# Designing a minibinder against a Corallococcus FixH family protein

The target is a FixH family protein from Corallococcus, possibly a single domain of the full protein.

Target sequence: MTKALLMGMLLWSATSLAATVGTVTSASGRIRVEVLSETTPLRRGVQTFQVRVTDATSGKPVPGVVLAVQPWMPAMNHGISEVPHVTARDPGTFDVSDADLFMPGVWELRFTLKGTVEDSATVTLKLGR

The binder is a 63-residue minibinder that meets the target with two helices.

Starting design: SEEALRELVELKDRVLRIVFREIIRVLRRRGASEEEIERVLRIAEREILMIYGTLYLAIEEAQ

This is the structural model for those sequences.
Amino acid sequence: MTKALLMGMLLWSATSLAATVGTVTSASGRIRVEVLSETTPLRRGVQTFQVRVTDATSGKPVPGVVLAVQPWMPAMNHGISEVPHVTARDPGTFDVSDADLFMPGVWELRFTLKGTVEDSATVTLKLGR
Amino acid sequence: SEEALRELVELKDRVLRIVFREIIRVLRRRGASEEEIERVLRIAEREILMIYGTLYLAIEEAQ
Repeated sequence: MTKALLMGMLLWSATSLAATVGTVTSASGRIRVEVLSETTPLRRGVQTFQVRVTDATSGKPVPGVVLAVQPWMPAMNHGISEVPHVTARDPGTFDVSDADLFMPGVWELRFTLKGTVEDSATVTLKLGR
Repeated sequence: SEEALRELVELKDRVLRIVFREIIRVLRRRGASEEEIERVLRIAEREILMIYGTLYLAIEEAQ
């Protein structure tokens, strides 16, 4: 029984590496915003992904950032009513959850950066049917 | 055509307004809480946007 549980745990421990979904330079040009996910490409439905915020020149994480994101559907000229939940992990590293990307087609992840900086960035996604 | 797509999005906005108004009216008559009303509106919004987003792509691909 214990050996079967350990084998099952090892099988469930297989991890997918996160891959870059999109990278942009912020509106000011000083910040690089990178979106990463274990699911590439991102799919329709409620998604979780990671965001890395770095200095565009040095590549070092930017500390003290308060990150927000609004998923936007440019074709519908509309956003989602409940904004995704953002959890800070390490300096410049964030988990984003409850991103309900329910519609096929083009989405914009519209990021707002506050705190030690004041900036914005938009990562464009295309979701399949 | 671009005109057809614009008309579809304008229709989506009208449908949202009508549906929201009627949901609020019906639920308030039934004594629903503001929290329950807000929850139902979010569901309706999501479904309407999904329908119109799907239609948008279908029309776009046919052009």

The site on the target comprises Ala75 and Met76 in a helix, Met73 and Asn77 through Ile80 in strands, and the loop residues Ser81, Glu82, Asp100, Phe102, Met103 and Pro104. All structures and binding outcomes here come from computation, not measurement.

Each variant is made from, and compared with, the best design so far. Mutations always refer to the binder.

## 1. L16M, R21E and V26E

All three mutations fall in helix 1, where Leu16 only grazes the target's His78, and Arg21 and Val26 have no steady contact with the target.

The combination is predicted to improve binding and becomes the best design so far. Met16 packs against His78, perhaps because its longer, flexible side chain reaches the ring more easily, while neither glutamate engages the target. The binder's Leu49 gains contact with the target's Met73, although a few contacts elsewhere drop out, including a hydrogen bond from the binder's Glu45 to His78. No single mutation can be credited.

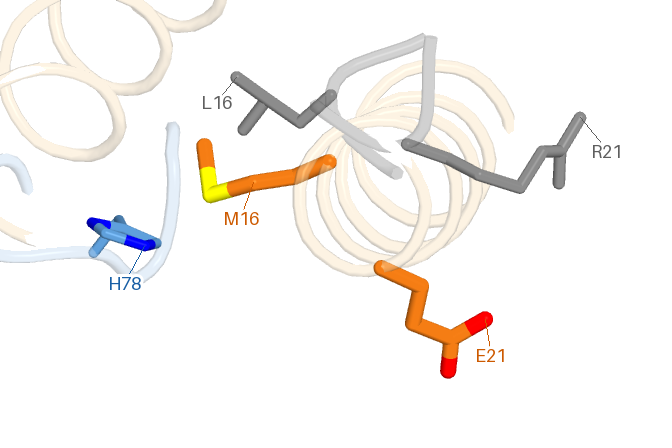
L16M and R21E are shown with the target's His78, with old side chains in gray, new ones in orange and target residues in blue. Dashes in these pictures mark polar contacts in a single prediction; the text goes by what most predictions agree on, which may be fewer bonds.

## 2. L11E and M50L

Leu11 in helix 1 makes no lasting target contact, while Met50 in helix 2 packs against the target's Phe102.

Predicted affinity is higher, and both mutations are carried forward. Leu50 touches the target's Met103 as well as Phe102, and the binder's Leu57 also reaches Met103. Branched leucine may fit this hydrophobic loop well, though Glu11 could contribute without touching the target.

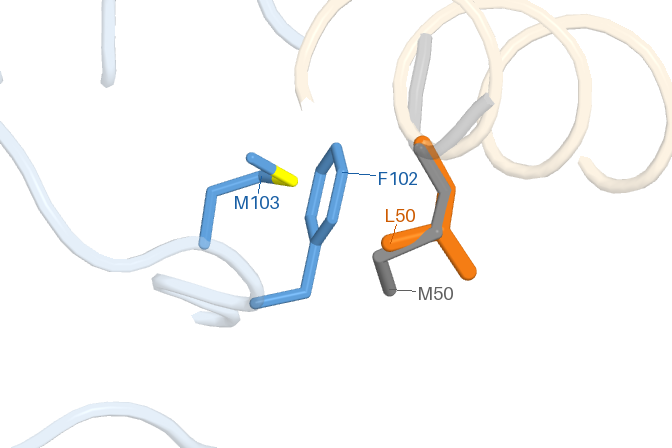
M50L is shown with the target's Phe102 and Met103.

## 3. Y56I

Tyr56, in helix 2, lies against the target's Ala75 and Met76.

Isoleucine here is predicted to impair binding, so tyrosine stays. Ile56 hardly reaches either residue, and the binder's Leu49 loses the target's Met73. The shorter side chain probably cannot cover the target's helix as a broad aromatic ring does.

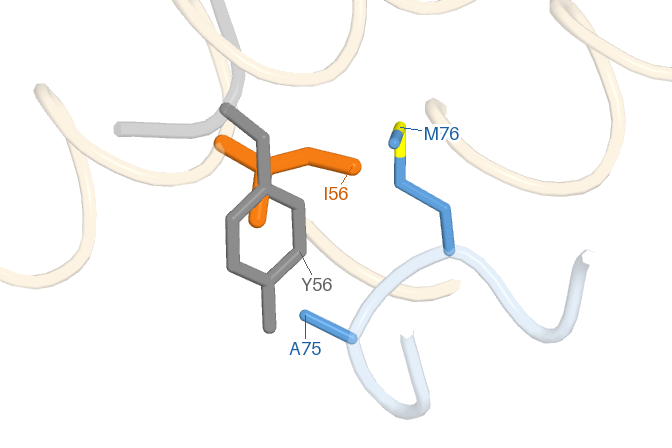
Y56I is shown with the target's Ala75 and Met76.

## 4. V40A

This mutation shortens Val40, a helix 2 residue with no steady target contact.

Predicted affinity rises, making this the best design so far. Ala40 does not engage the target either, so contacts do not explain the gain. Alanine favors helices more than valine does and may steady helix 2.

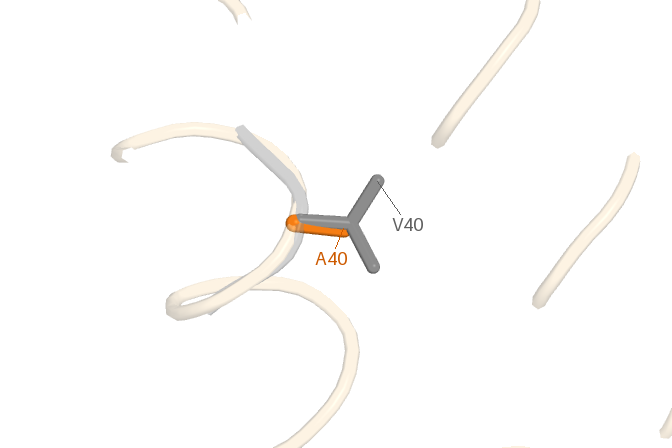
V40A is shown, with no target residue close enough to be drawn.

## 5. E47D

Glu47 in helix 2 has no stable contact with the target, and aspartate keeps its charge on a shorter side chain.

Predicted binding is essentially unchanged, and the mutation is not kept. Asp47 also stays clear of the target, which may explain the tolerance. The binder's Glu45 gains packing against the target's Ser81, to no evident benefit.

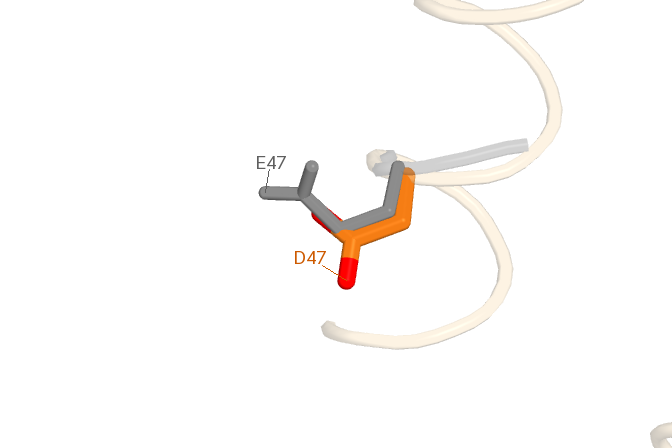
E47D is shown, with no target residue near enough to appear.

## 6. R17F and I18E

Arg17 and Ile18 are neighbors in helix 1, and neither holds a contact with the target.

The pair lowers predicted affinity and is dropped. Neither new residue engages the target, and the binder's Glu61 regains a salt bridge to the target's Arg129 that the starting design had. These contacts do not account for the loss, which may arise within the binder itself.

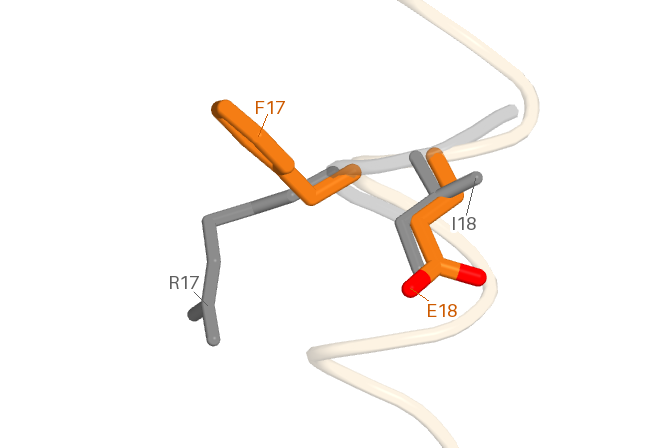
R17F and I18E are shown, with no target residue within drawing range.

## 7. L5K, R25E and E47D

Leu5 and Arg25 in helix 1 and Glu47 in helix 2 all lack steady target contacts.

Predicted affinity stays about level, and the best design so far is retained. The replacements remain off the interface, and the binder's Glu45 again packs against the target's Ser81. These positions seem tolerant, although opposing effects could cancel.

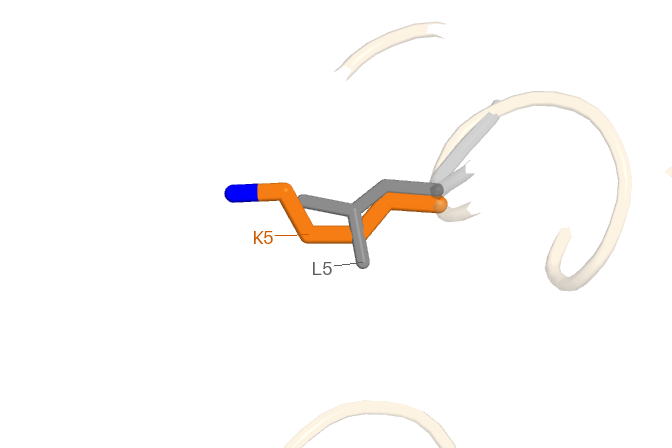
L5K is shown, with no target residue nearby to draw.

## 8. K12R and R46A

Lys12 in helix 1 packs against the target's Met76 and hydrogen-bonds to its backbone. Arg46 in helix 2 forms a salt bridge with the target's Asp100 and rests on its Phe102.

Together the mutations are predicted to impair binding severely, and they are discarded. No reliable bound arrangement emerges, so new contacts cannot be described. Alanine cannot form the salt bridge, and arginine may fit poorly at position 12, but the two effects are not separated.

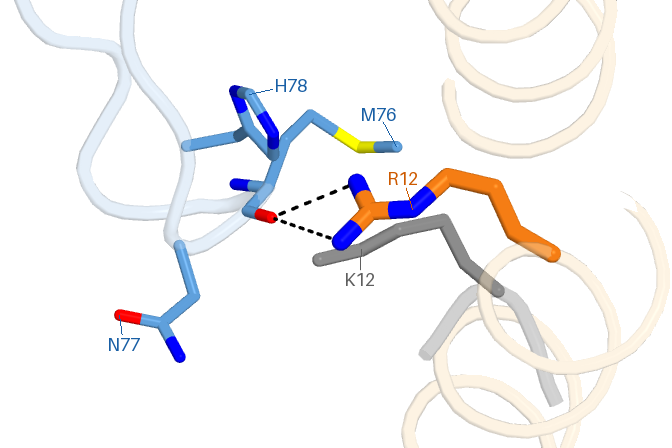
K12R is shown with the target's Met76, Asn77 and His78.

## 9. M16L, R42N and E45H

Met16 packs against the target's His78. In helix 2, Arg42 lies against the target's Ser81 and Glu82, while Glu45 packs on His78 and hydrogen-bonds to both the side chain and backbone of Ser81.

Predicted affinity is much lower, and none of the three is kept. Leu16 loses His78, and Asn42 touches only Ser81. His45 packs against His78 and hydrogen-bonds to it and to Ser81, but lacks the backbone bond. Elsewhere, the binder's Val9 and Leu57 lose the target's Met76 and Met103, respectively, while the salt bridge from its Glu61 returns. Several lost contacts may add up.

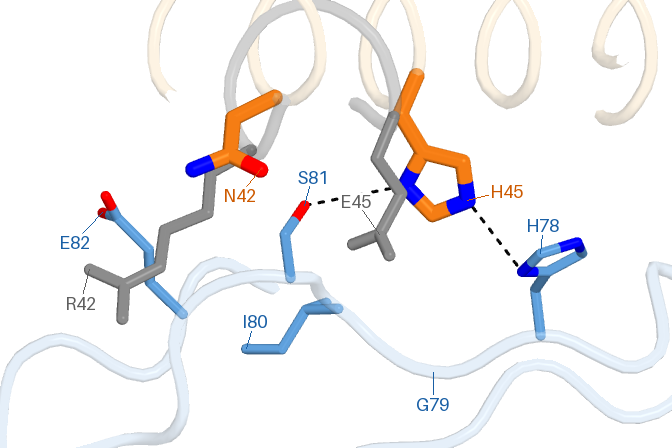
E45H and R42N are shown with the target's His78, Gly79, Ile80, Ser81 and Glu82.

## 10. L57F

Leu57, late in helix 2, sits against the target's Met103 and Pro104.

Phenylalanine brings a large drop in predicted affinity, so leucine stays. Phe57 keeps only Pro104, and the binder's Leu50 also loses Met103. The rigid ring may be too bulky to let the helix settle against this loop.

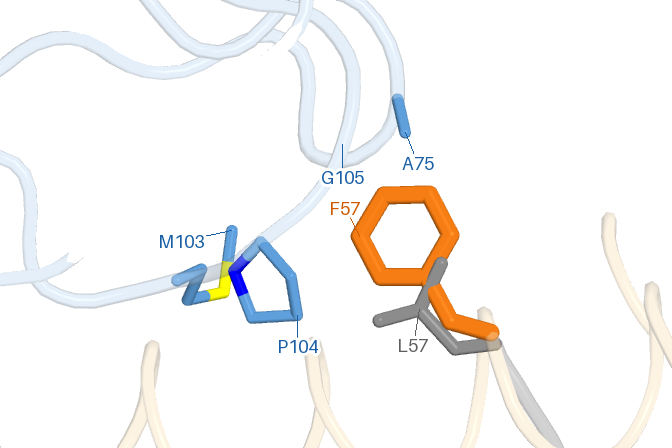
L57F is shown with the target's Ala75, Met103, Pro104 and Gly105.

## 11. M16Q, L50A and Y52E

Met16 contacts the target's His78, Leu50 covers its Phe102 and Met103, and Tyr52 in helix 2 just brushes its Met76.

This set is predicted to impair binding greatly and is not adopted. The bound position is too uncertain for contacts to be read. Less hydrophobic surface at positions 16 and 50, or a new charge near Met76, could each play a part.

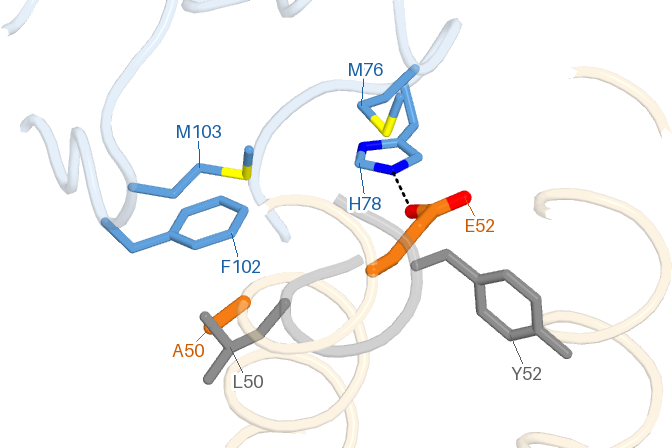
L50A and Y52E are shown with the target's Met76, His78, Phe102 and Met103.

## 12. K12Q and M16L

Both positions are in helix 1. Lys12 packs against the target's Met76 and bonds to its backbone, and Met16 rests on the target's His78.

Predicted affinity falls sharply, and both mutations are dropped. Gln12 preserves the hydrogen bond and the packing, but Leu16 scarcely touches His78. The binder's Leu49 loses Met76, while its Glu61 pairs with the target's Arg129. Thinner packing around Met76 and His78 may be responsible, as may the loss of lysine's charge.

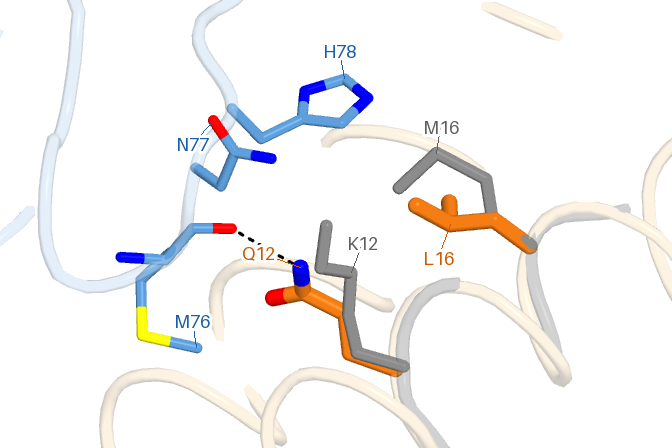
K12Q and M16L are shown with the target's Met76, Asn77 and His78.

## 13. L50K

Leu50 packs against the target's Phe102 and Met103, and this variant gives the position a positive charge.

There is little change in predicted affinity, and leucine is retained. Lys50 contacts the same residues, probably through the hydrocarbon part of its side chain, so reach may matter more here than strict hydrophobicity. The binder's Leu57 loses Met103, and its Glu61 gains the salt bridge to the target's Arg129.

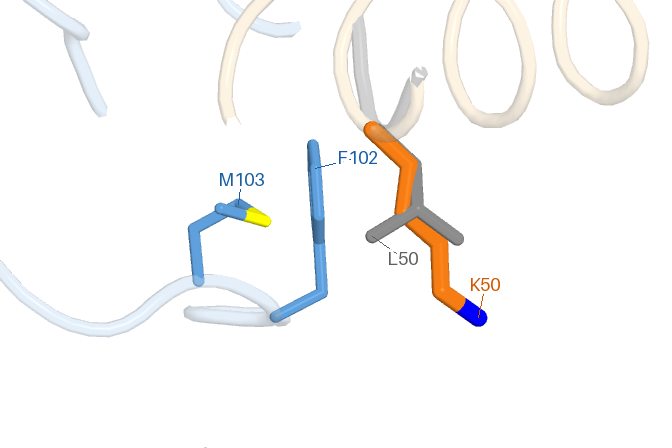
L50K is shown with the target's Phe102 and Met103.

## 14. E45T, L49F and T54M

Along helix 2, Glu45 engages the target's His78 and Ser81, Leu49 nestles among its Met73, Met76, His78 and Phe102, and Thr54 lightly touches its Met103.

The variant has far lower predicted affinity and is set aside. It yields no dependable model of the complex. Threonine may be too short to reach Ser81, and the two larger residues may crowd the interface, but their shares are unknown.

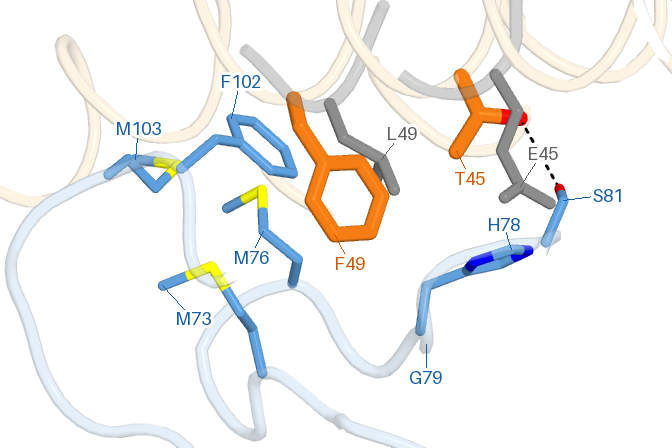
L49F and E45T are shown with the target's Met73, Met76, His78, Gly79, Ser81, Phe102 and Met103.

## 15. E45P and L49F

Glu45 hydrogen-bonds to the target's Ser81 and packs on its His78. One turn along, Leu49 contacts the target's Met73, Met76, His78 and Phe102.

This pair is also predicted to impair binding heavily and is not kept. Again, the binder's placement is uncertain. Proline lacks glutamate's hydrogen-bonding group and tends to disrupt helices, but it cannot be blamed apart from L49F.

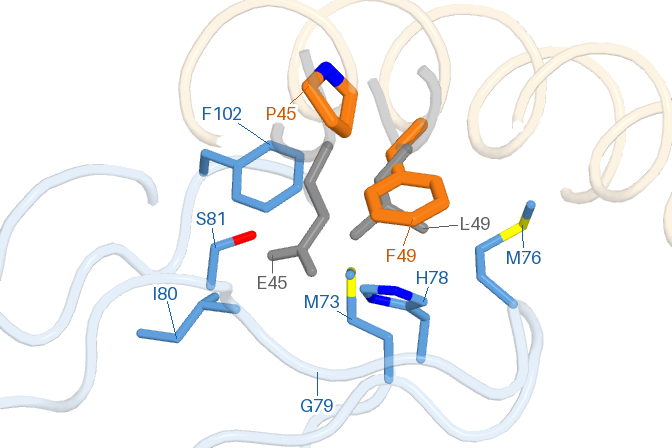
L49F and E45P are shown with the target's Met73, Met76, His78, Gly79, Ile80, Ser81 and Phe102.

## 16. L49F

Here the only change is at Leu49, amid the target's Met73, Met76, His78 and Phe102.

Even alone, the mutation makes predicted affinity much lower, so leucine remains. Phe49 keeps those contacts and adds the target's Met103, and the binder's Glu61 pairs with the target's Arg129. The added contacts do not explain the loss, but the ring may strain a space better suited to leucine. This mutation could account for much of the drop in variants 14 and 15.

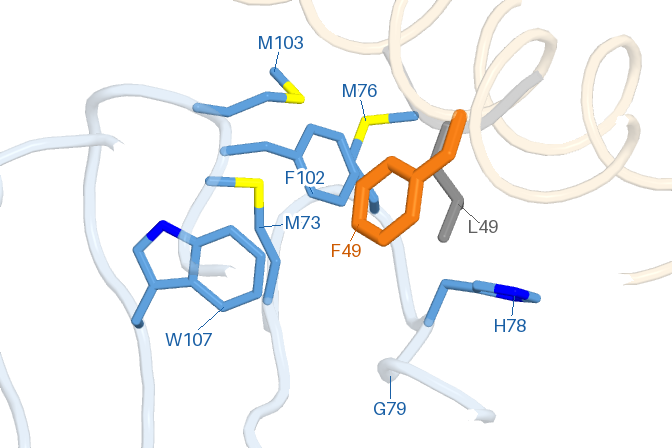
L49F is shown with the target's Met73, Met76, His78, Gly79, Phe102, Met103 and Trp107.

## 17. R46M

Arg46 pairs with the target's Asp100 and packs against its Phe102. Methionine is also long, but uncharged.

The swap is predicted to impair binding substantially and is discarded. Met46 still touches Phe102, but the salt bridge is gone, and the binder's Leu57 loses the target's Met103. Packing alone seems unable to replace the charge pairing.

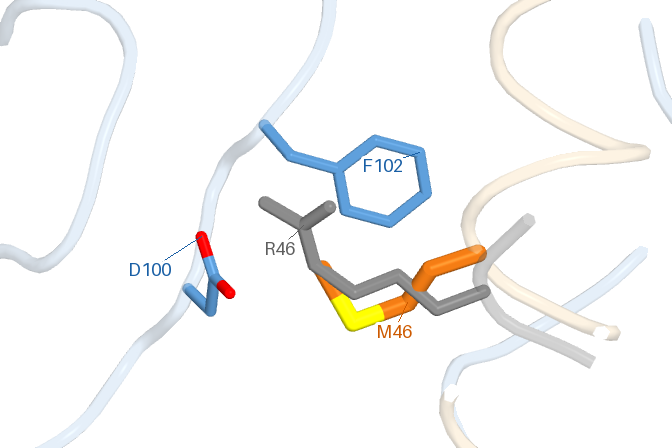
R46M is shown with the target's Asp100 and Phe102.

## 18. R46K

This mutation keeps a positive charge where Arg46 meets the target's Asp100 and Phe102.

Predicted affinity is lower, though less so than with methionine, and arginine stays. Lys46 retains the salt bridge and the packing, but the binder's Leu50 and Leu57 both lose the target's Met103. Charge appears to be only part of the requirement, and arginine's longer reach and flat guanidinium group may seat the helix better.

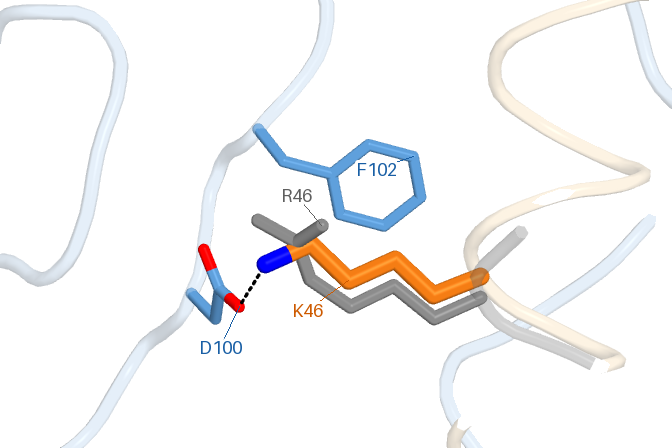
R46K is shown with the target's Asp100 and Phe102.

## 19. R42K and Y56D

Toward opposite ends of helix 2, Arg42 packs against the target's Ser81 and Glu82, and Tyr56 against its Ala75 and Met76.

Predicted affinity is far lower, and neither mutation is carried forward. No trustworthy binding geometry is found. A short, charged aspartate probably suits the nonpolar patch poorly, in keeping with variant 3, but R42K may also contribute.

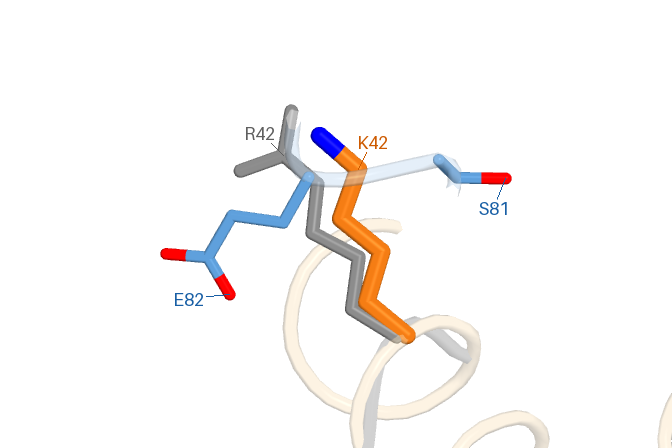
R42K is shown with the target's Ser81 and Glu82, with the variant laid onto the earlier design's pose.

## The best design and what the target wants

The best design overall is variant 4, which carries L11E, L16M, R21E, V26E, V40A and M50L. Its predicted affinity is far higher than that of the starting design, and its interface is modelled with confidence.

Final design: SEEALRELVEEKDRVMRIVFEEIIRELRRRGASEEEIERALRIAEREILLIYGTLYLAIEEAQ

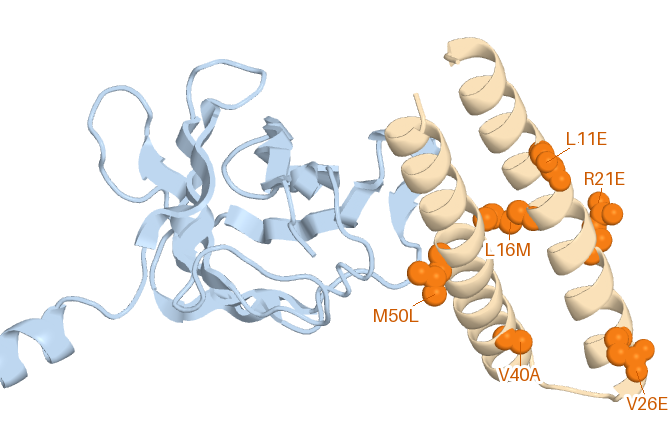
The whole final complex is shown with the target in pale blue, the binder in pale orange and the side chains that differ from the start as orange spheres.

The predictions favor closely fitted hydrophobic side chains along helix 2. Leu49 suits the space among the target's Met73, Met76, His78 and Phe102, Leu57 suits its Met103 and Pro104, and Tyr56 provides a broad ring over its Ala75 and Met76. Binder position 50 accepts leucine or lysine against Phe102 and Met103.

Among polar contacts, the clearest preference is for arginine at binder position 46, opposite the target's Asp100 and Phe102. The favored design also has Glu45 hydrogen-bonding to the target's Ser81, and Arg42 beside its Ser81 and Glu82. From helix 1, Val9 and Lys12 meet the target's Met76, and Met16 meets its His78. Support for these residues is less direct, since Val9 is never mutated and the others change only in combinations.

The predictions argue against phenylalanine at binder position 49 or 57, a smaller side chain at 56, and replacing Arg46, even with lysine. Extra contacts are no guarantee of higher predicted affinity, and regaining the salt bridge to the target's Arg129 never accompanies an improvement. Positions off the interface still deserve attention, as the predictions favor alanine over valine at binder position 40.